A minibinder against a DUF2442 domain-containing protein

A phenylalanine in the C-terminal loop of the target, a DUF2442 domain-containing protein from Bacillota, was the most distinctive residue of the site. It belonged to a hydrophobic patch that continued onto neighbouring strands and was bordered by lysines and glutamates. All structures and binding effects described here were predicted by computation, and none was measured.

Target sequence: MYPRPKEVEYINEYKLLVTFDNMEKRIFNAEELLNDKWFVSLKNKGIFKNARIKYKTLEWPNGVDICPDDLYELSKPFIN

Starting binder, a helical design of 78 residues: QISLEDVLLIAIHSFNKRPAAAAKKLLQEMLEQMKGHDSPEIVRNKKMINETIAMVDKGLSNEEIVAILNAKLAEAKQ

Predicted complex (target, then binder):
């Protein structure tokens, strides 16, 4: 369906650089999600910075994750 | 699409985290994704990336490059 996340790197504030399995890189900005009860714990930078890819899914140490299709759709491409 | 601010933030992070050669490689990968695309925003992003790569090629230290990039970031936010 949509490309799956393969690598993730913390950049700044609430932004992650995500590499997808089609080799595309996108910037994911989680800031707007922090108002959602599922994601609000990510305000803690110690949690947010430690995002990782586990079985083609972006997750954080406290068990928070994001649907891979939502991750791709919400992330900014380098081109339109 | 990513903004010029985003490009600068990625570059600053990379030079703070890794050796200049590895940071340059990431910037080259970003250019490859923009290949064949010439919207005004993409041209501006490519220009910044190429200028940054040139700093590595001229032998500027990571600290010098980061200082220059932070100054450009401050300009972009205005």
């Amino acid at each position: 369906m949509y490309p799956r996340p393969k690598e993730v790197e913390y950049i700044n504030e609430y932004k992650l650089l995500v590499t997808f399995d089609n080799m595309e890189k996108r910037i994911f900005n989680a800031e707007e999600l922090l108002n959602d009860k599922w994601f609000v714990s990510l305000k803690n930078k110690g949690i947010f910075k430690n995002a990782r890819i586990k079985y083609k899914t972006l997750e954080w140490p406290n068990g928070v994750d994001i649907c891979p299709d939502d991750l791709y759709e919400l992330s900014k491409p380098f081109i339109n | 699409q990513i903004s010029l601010e985003d490009v600068l933030l990625i570059a600053i992070h990379s030079f703070n985290k890794r050796p200049a050669a590895a940071a340059k490689k990431l910037l080259q990968e970003m250019l490859e994704q923009m290949k064949g695309h010439d919207s005004p925003e993409i041209v501006r992003n490519k220009k910044m990336i190429n200028e940054t790569i040139a700093m590595v090629d001229k032998g500027l230290s990571n600290e010098e490059i980061v200082a220059i990039l932070n100054a450009k970031l401050a300009e972009a936010k205005q």

The binder's N-terminus ran alongside that loop, with its Ile2 against the target's Phe78. Its first helix crossed the strand carrying target Glu9 and Ile11, and its second lay over target Leu17, Lys25 and Phe78. Each step altered the best design so far, the parent sequence, and was compared with it.

1. Changing leucine 26 to asparagine, in the binder's second helix, made computed binding go down sharply. The leucine had rested against target Leu17 and Lys25, whereas the asparagine made no lasting contact. Binder Ile10 also lost target Leu17, and binder Glu29 lost its salt bridge to target Lys25. A shorter, polar side chain probably could not fill this hydrophobic spot.

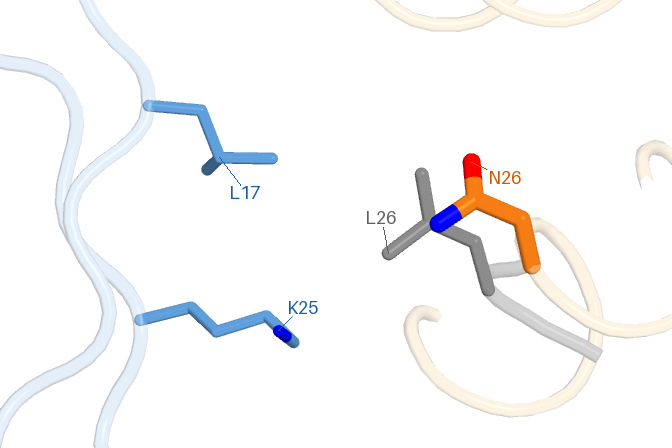
Binder leucine 26 to asparagine beside target Leu17 and Lys25, with the old side chain gray, the new one orange and the target's residues blue. These views use one predicted model apiece and draw its polar contacts as dashes; the text follows the consensus of the predictions, so the two can differ.

2. With aspartate 6 changed to tyrosine in the first helix, the design was far less likely to bind, by the model. The aspartate had formed salt bridges with target Lys15 and Lys76, which a bulky, neutral ring cannot do. The variant could not be placed reliably on the target, so the lost charge is only an inferred cause.

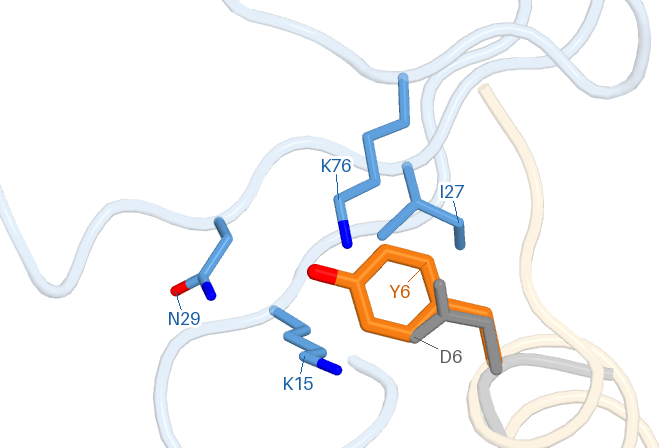
Binder aspartate 6 to tyrosine, with the variant laid onto the parent's pose, near target Lys15, Ile27, Asn29 and Lys76.

3. Isoleucine 2 to lysine, in the N-terminal loop, ranked much lower. The isoleucine had nestled among target Ile27, Lys76 and Phe78, with its backbone hydrogen-bonded to that of target Pro77. The model found no convincing arrangement for the new complex. A positive charge presumably sat badly in a largely nonpolar niche that already had a lysine at its edge.

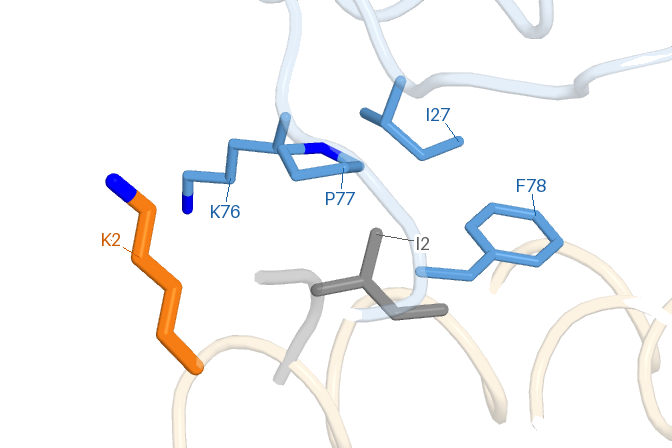
Binder isoleucine 2 to lysine, with the variant laid onto the parent's pose, among target Ile27, Lys76, Pro77 and Phe78.

4. Isoleucine 2 to methionine, isoleucine 10 to leucine and glutamine 33 to glutamate together gave a far poorer predicted binder. The changes reshaped the side chains covering target Ile27, Phe78 and Leu17, and replaced an amide that had hydrogen-bonded to the backbone of target Lys25 with an acid close to target Glu24. The variant's position on the target was uncertain, and no single change could be blamed.

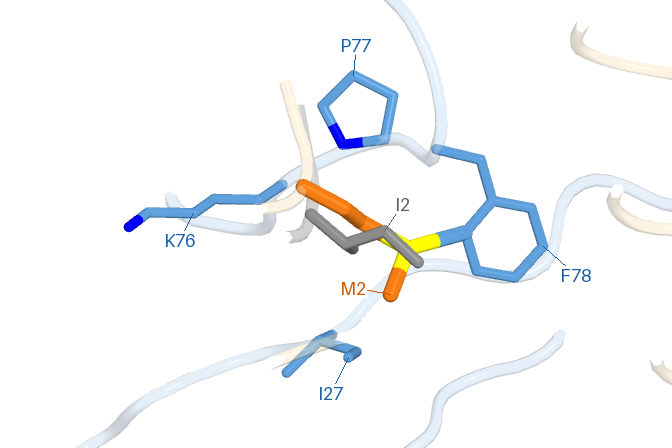
Binder isoleucine 2 to methionine, with target Ile27, Lys76, Pro77 and Phe78.

5. Glutamine 1 to serine, alanine 22 to glutamate and lysine 47 to glutamine made the modelled interaction stronger, and this variant became the parent sequence. The serine kept the glutamine's contacts with target Ile79 and Asn80 and added a backbone hydrogen bond to Asn80. Binder positions 22 and 47, in the second and third helices, had no regular contact with the target before or after. The new bond may have helped, as may the more negative net charge, but the changes were not tested separately.

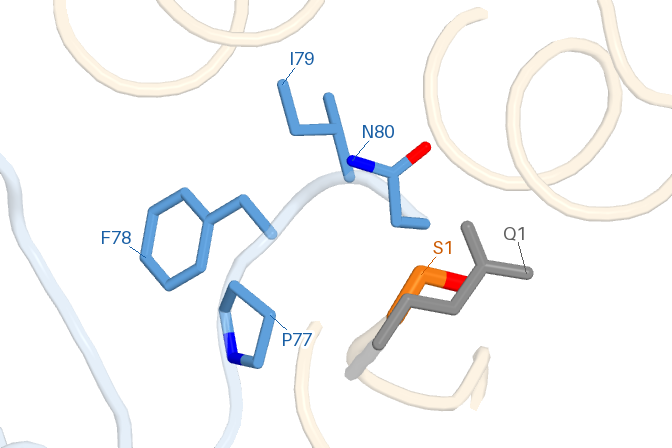
Binder glutamine 1 to serine beside target Pro77, Phe78, Ile79 and Asn80.

6. Leucine 27 to phenylalanine left computed binding about where it was, and the parent sequence stayed. Neither side chain at this second-helix position engaged the target. Binder Ile10 lost its contact with target Leu17, apparently at little cost.

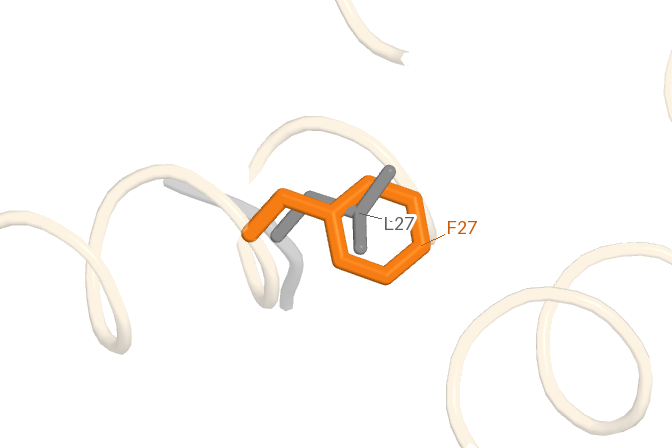
Binder leucine 27 to phenylalanine, with no target residue close enough to draw.

7. A variant combining serine 1 to aspartate, leucine 9 to phenylalanine and leucine 26 to tyrosine ranked lower. The aspartate hydrogen-bonded to the backbone of target Asn80 but gave up Ile79. Both rings reached further than the leucines, the phenylalanine adding target Ile11 to Asn12, and the tyrosine adding target Glu7 and Glu9 to Leu17 and Lys25.

Meanwhile, binder Ile2 lost target Lys76 and moved its backbone hydrogen bond from target Pro77 to Phe78, and binder Ile10 lost target Ile27. The larger side chains may have shifted the binder on the site, trading central packing for contacts at the rim.

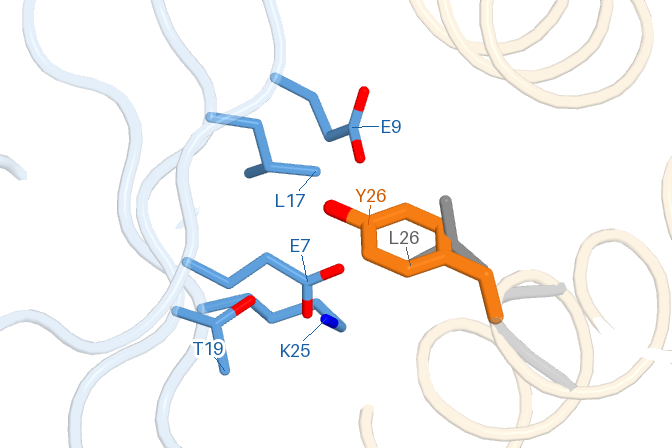
Binder leucine 26 to tyrosine, with the old binder laid onto the new pose, near target Glu7, Glu9, Leu17, Thr19 and Lys25.

8. Isoleucine 49 to leucine made no real difference to the ranking and was not kept. It exchanged similar hydrophobic side chains at a third-helix position outside the interface.

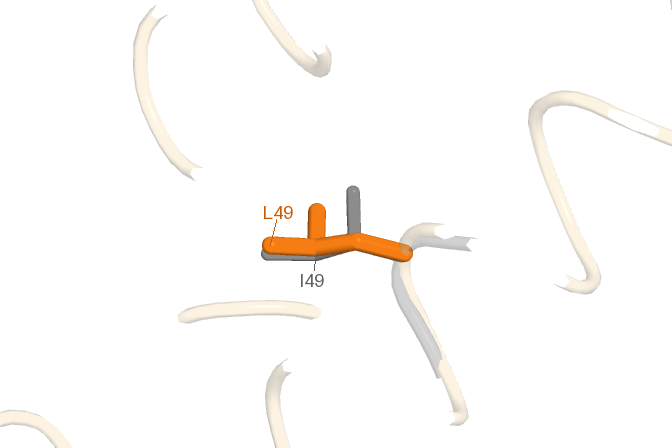
Binder isoleucine 49 to leucine, with no target residue in drawing range.

9. Asparagine 70 to glutamate produced a better predicted binder, which became the parent sequence. Neither residue at this fourth-helix position held any contact with the target, so the contacts did not explain the gain. Glutamate is more at home in a helix than asparagine and may have steadied the fold.

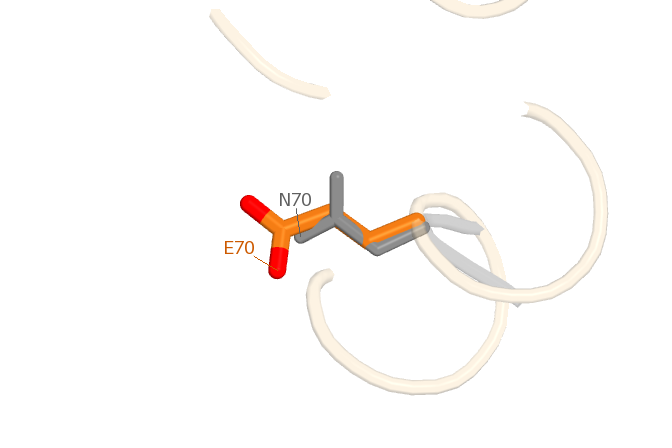
Binder asparagine 70 to glutamate, with no target residue near enough to show.

10. When lysine 17 was changed to valine in the first helix, computed binding went up, and the change was carried forward. The lysine had formed a salt bridge with target Glu9 in the starting design but no longer held it in the parent sequence. The valine only grazed Glu9, too little to account for the gain, though the lysine seemed to have become dispensable.

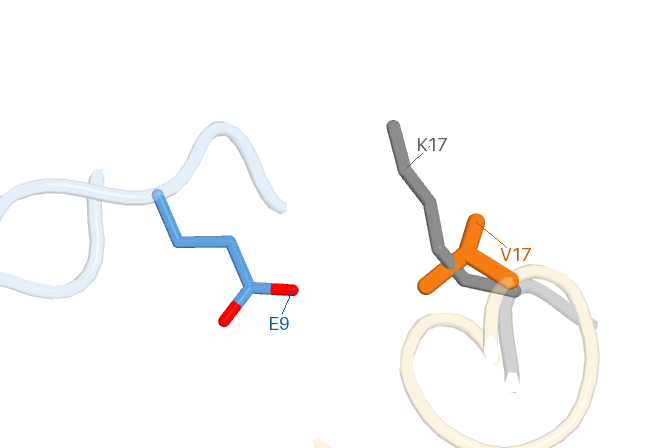
Binder lysine 17 to valine near target Glu9.

11. The modelled interaction became much weaker with glutamate 29 changed to arginine in the second helix. The arginine still lay against target Lys25, but the glutamate's salt bridge to it was gone, and binder Gln33 lost a hydrogen bond to the backbone of target Met23. Since side-chain contact survived, the reversed charge was the likely cause.

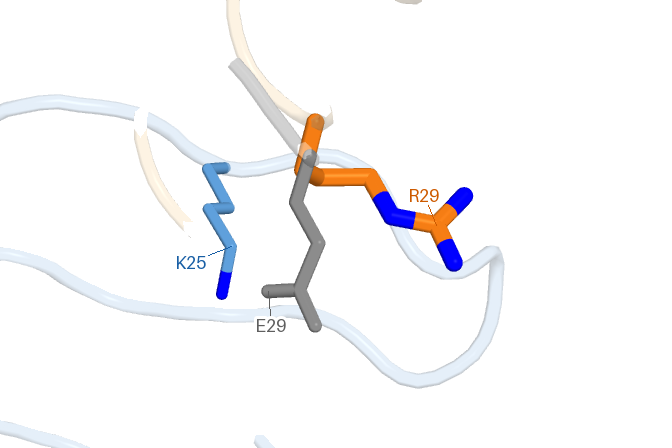
Binder glutamate 29 to arginine beside target Lys25.

12. Phenylalanine 15 to leucine was about as likely to bind as the parent sequence, by the model, and was not adopted. This first-helix position stayed clear of the target with either residue. Binder Asp6 lost its salt bridge to target Lys76, suggesting that this pairing alone was not essential.

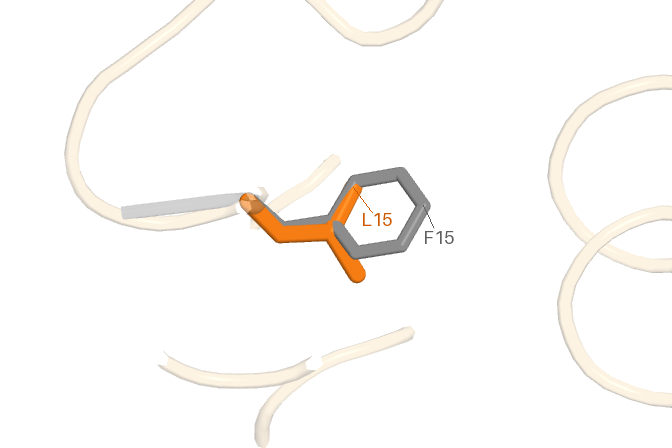
Binder phenylalanine 15 to leucine, with no target residue close enough to draw.

13. Alanine 71 to glycine ranked level with the parent sequence, which was retained. Glycine tends to loosen a helix, but this fourth-helix position lay outside the interface and seemed to tolerate it.

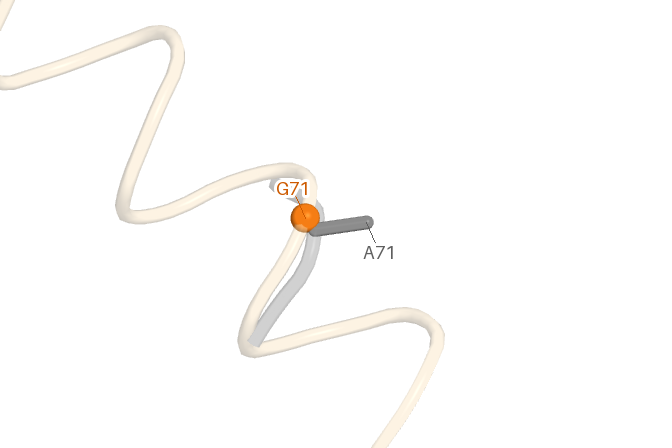
Binder alanine 71 to glycine, with no target residue in drawing range.

14. Changing isoleucine 10 to leucine, leucine 26 to histidine and glutamine 33 to arginine sent computed binding steeply down. Binder Leu10 kept target Ile11, Leu17 and Ile27 and added Phe78, but the histidine held neither target Leu17 nor Lys25. The arginine kept the glutamine's hydrogen bond to the backbone of target Met23, lost the one to Lys25, and brought a positive charge close to that lysine. Binder Glu29 also parted from target Lys25, and binder Asp6 from target Lys76. Poor packing and repulsion around Lys25 were both plausible causes, and could not be separated.

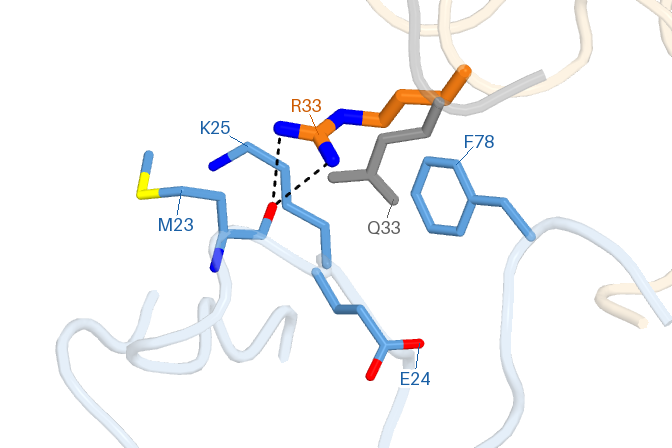
Binder glutamine 33 to arginine, with target Met23, Glu24, Lys25 and Phe78.

15. Leucine 9 to alanine, histidine 13 to tyrosine and isoleucine 42 to methionine, made together, ranked far lower. The alanine only brushed target Ile11 and Asn12, where the leucine had leaned on Asn12. The tyrosine still met target Glu9 and Tyr10, but lost the histidine's hydrogen bonds to Glu9 and the Tyr10 backbone, along with its contact with Ile11. The methionine kept target Ile79.

As in step 7, binder Ile2 moved its backbone hydrogen bond from target Pro77 to Phe78, and here both it and binder Asp6 lost target Lys76. A looser hold by the first helix was a reasonable explanation, though no change was isolated.

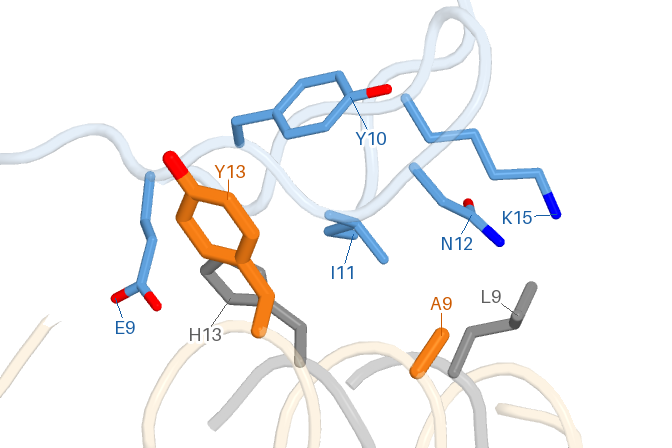
Binder histidine 13 to tyrosine and leucine 9 to alanine along target Glu9, Tyr10, Ile11, Asn12 and Lys15.

16. Aspartate 6 to valine gave a much poorer predicted binder. Valine could not pair with target Lys15 or Lys76, and the model could not settle on a placement. Because this small neutral residue fared like the large one in step 2, the missing negative charge explained both results better than bulk did.

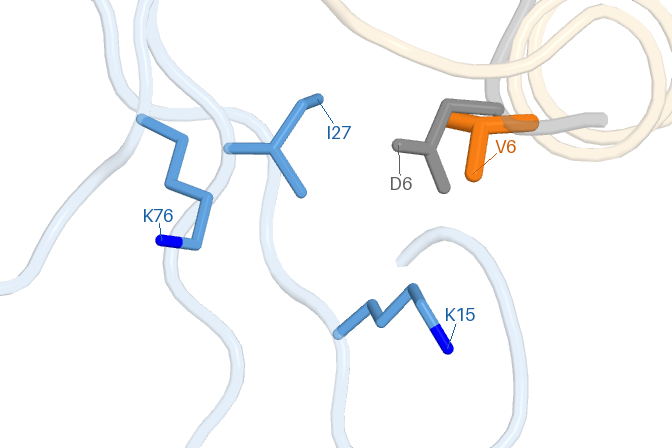
Binder aspartate 6 to valine, with target Lys15, Ile27 and Lys76.

17. With leucine 26 changed to arginine, the design was much less likely to bind, by the model. The arginine gained a salt bridge with target Glu9 but abandoned target Leu17 and Lys25. Binder Glu29 lost Lys25 as well, and binder Gln33 lost target Glu24. As with asparagine, a polar side chain appeared to unseat this part of the second helix, and the new ion pair did not compensate.

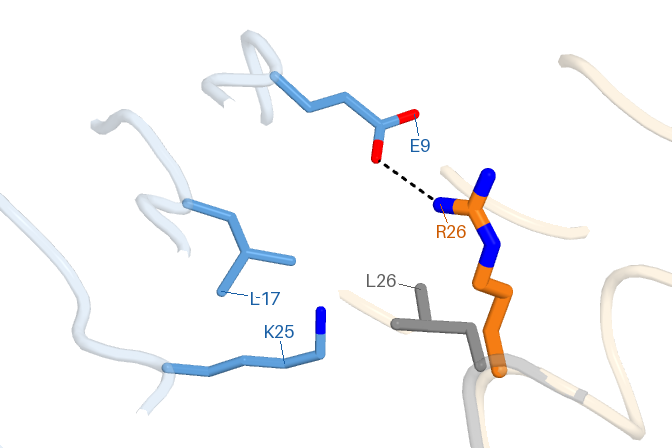
Binder leucine 26 to arginine among target Glu9, Leu17 and Lys25.

18. Arginine 18 to isoleucine, in the loop between the first two helices, greatly weakened the modelled interaction. The arginine had formed a salt bridge with target Glu9, while the isoleucine found no partner. Binder Ile10 gained target Phe78, but binder Leu26 lost target Leu17 and binder Glu29 lost target Lys25. The salt bridge may therefore have helped to position the second helix too.

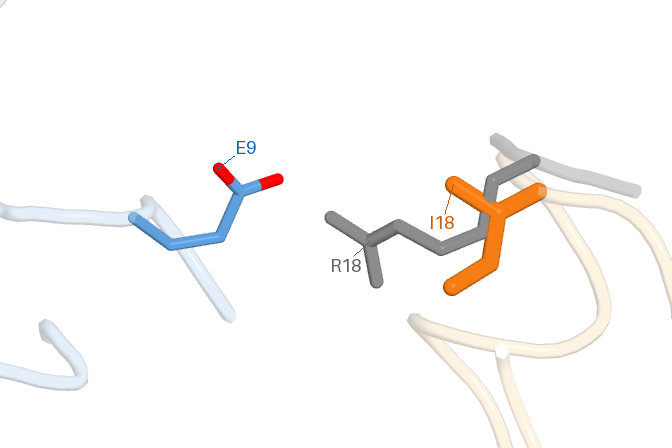
Binder arginine 18 to isoleucine near target Glu9.

19. Alanine 76 to valine left the ranking essentially unchanged and was not kept. Near the end of the binder's fourth helix, neither residue took part in the interface.

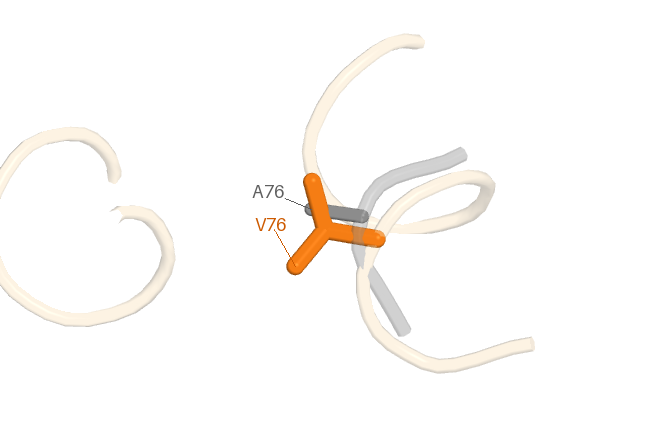
Binder alanine 76 to valine, with no target residue near enough to show.

The best design overall came from step 10. It carried glutamine 1 to serine, lysine 17 to valine, alanine 22 to glutamate, lysine 47 to glutamine and asparagine 70 to glutamate. It ranked far higher than the start, and its interface was predicted with confidence. Of the changed residues, only Ser1 kept a regular contact, with target Ile79, and its hydrogen bond to target Asn80 had not persisted.

Final binder: SISLEDVLLIAIHSFNVRPAAEAKKLLQEMLEQMKGHDSPEIVRNKQMINETIAMVDKGLSNEEIVAILEAKLAEAKQ

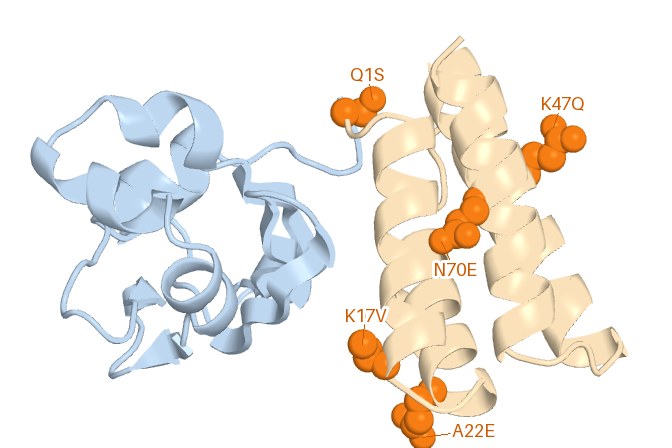
The whole final complex, with the target pale blue, the binder pale orange and the side chains that differ from the start as orange spheres.

For this target, the predictions favored a hydrophobic centre formed by binder Ile2 against target Ile27 and Phe78, and binder Leu26 against target Leu17 and Lys25. Binder Ile10, over target Ile11, Leu17 and Ile27, belonged to the same centre but was never changed alone. Binder Met30 and Met34 covered target Phe78, and binder His37 and Ile42 met target Ile79, though their individual importance was not established.

Around that centre, the predictions favored complementary charges: binder Asp6 for target Lys15 and Lys76, binder Glu29 for target Lys25, and binder Arg18 for target Glu9. Binder His13 and Gln33 supplied hydrogen bonds to the target's strand backbone and look worth keeping, although they were replaced only in combinations. The changes to avoid, by the model, were a charge at binder position 2, a polar or charged residue at 26, and loss or reversal of the charge at 6, 18 or 29. The predicted gains came at the edge of the interface or away from it, with these central residues left in place.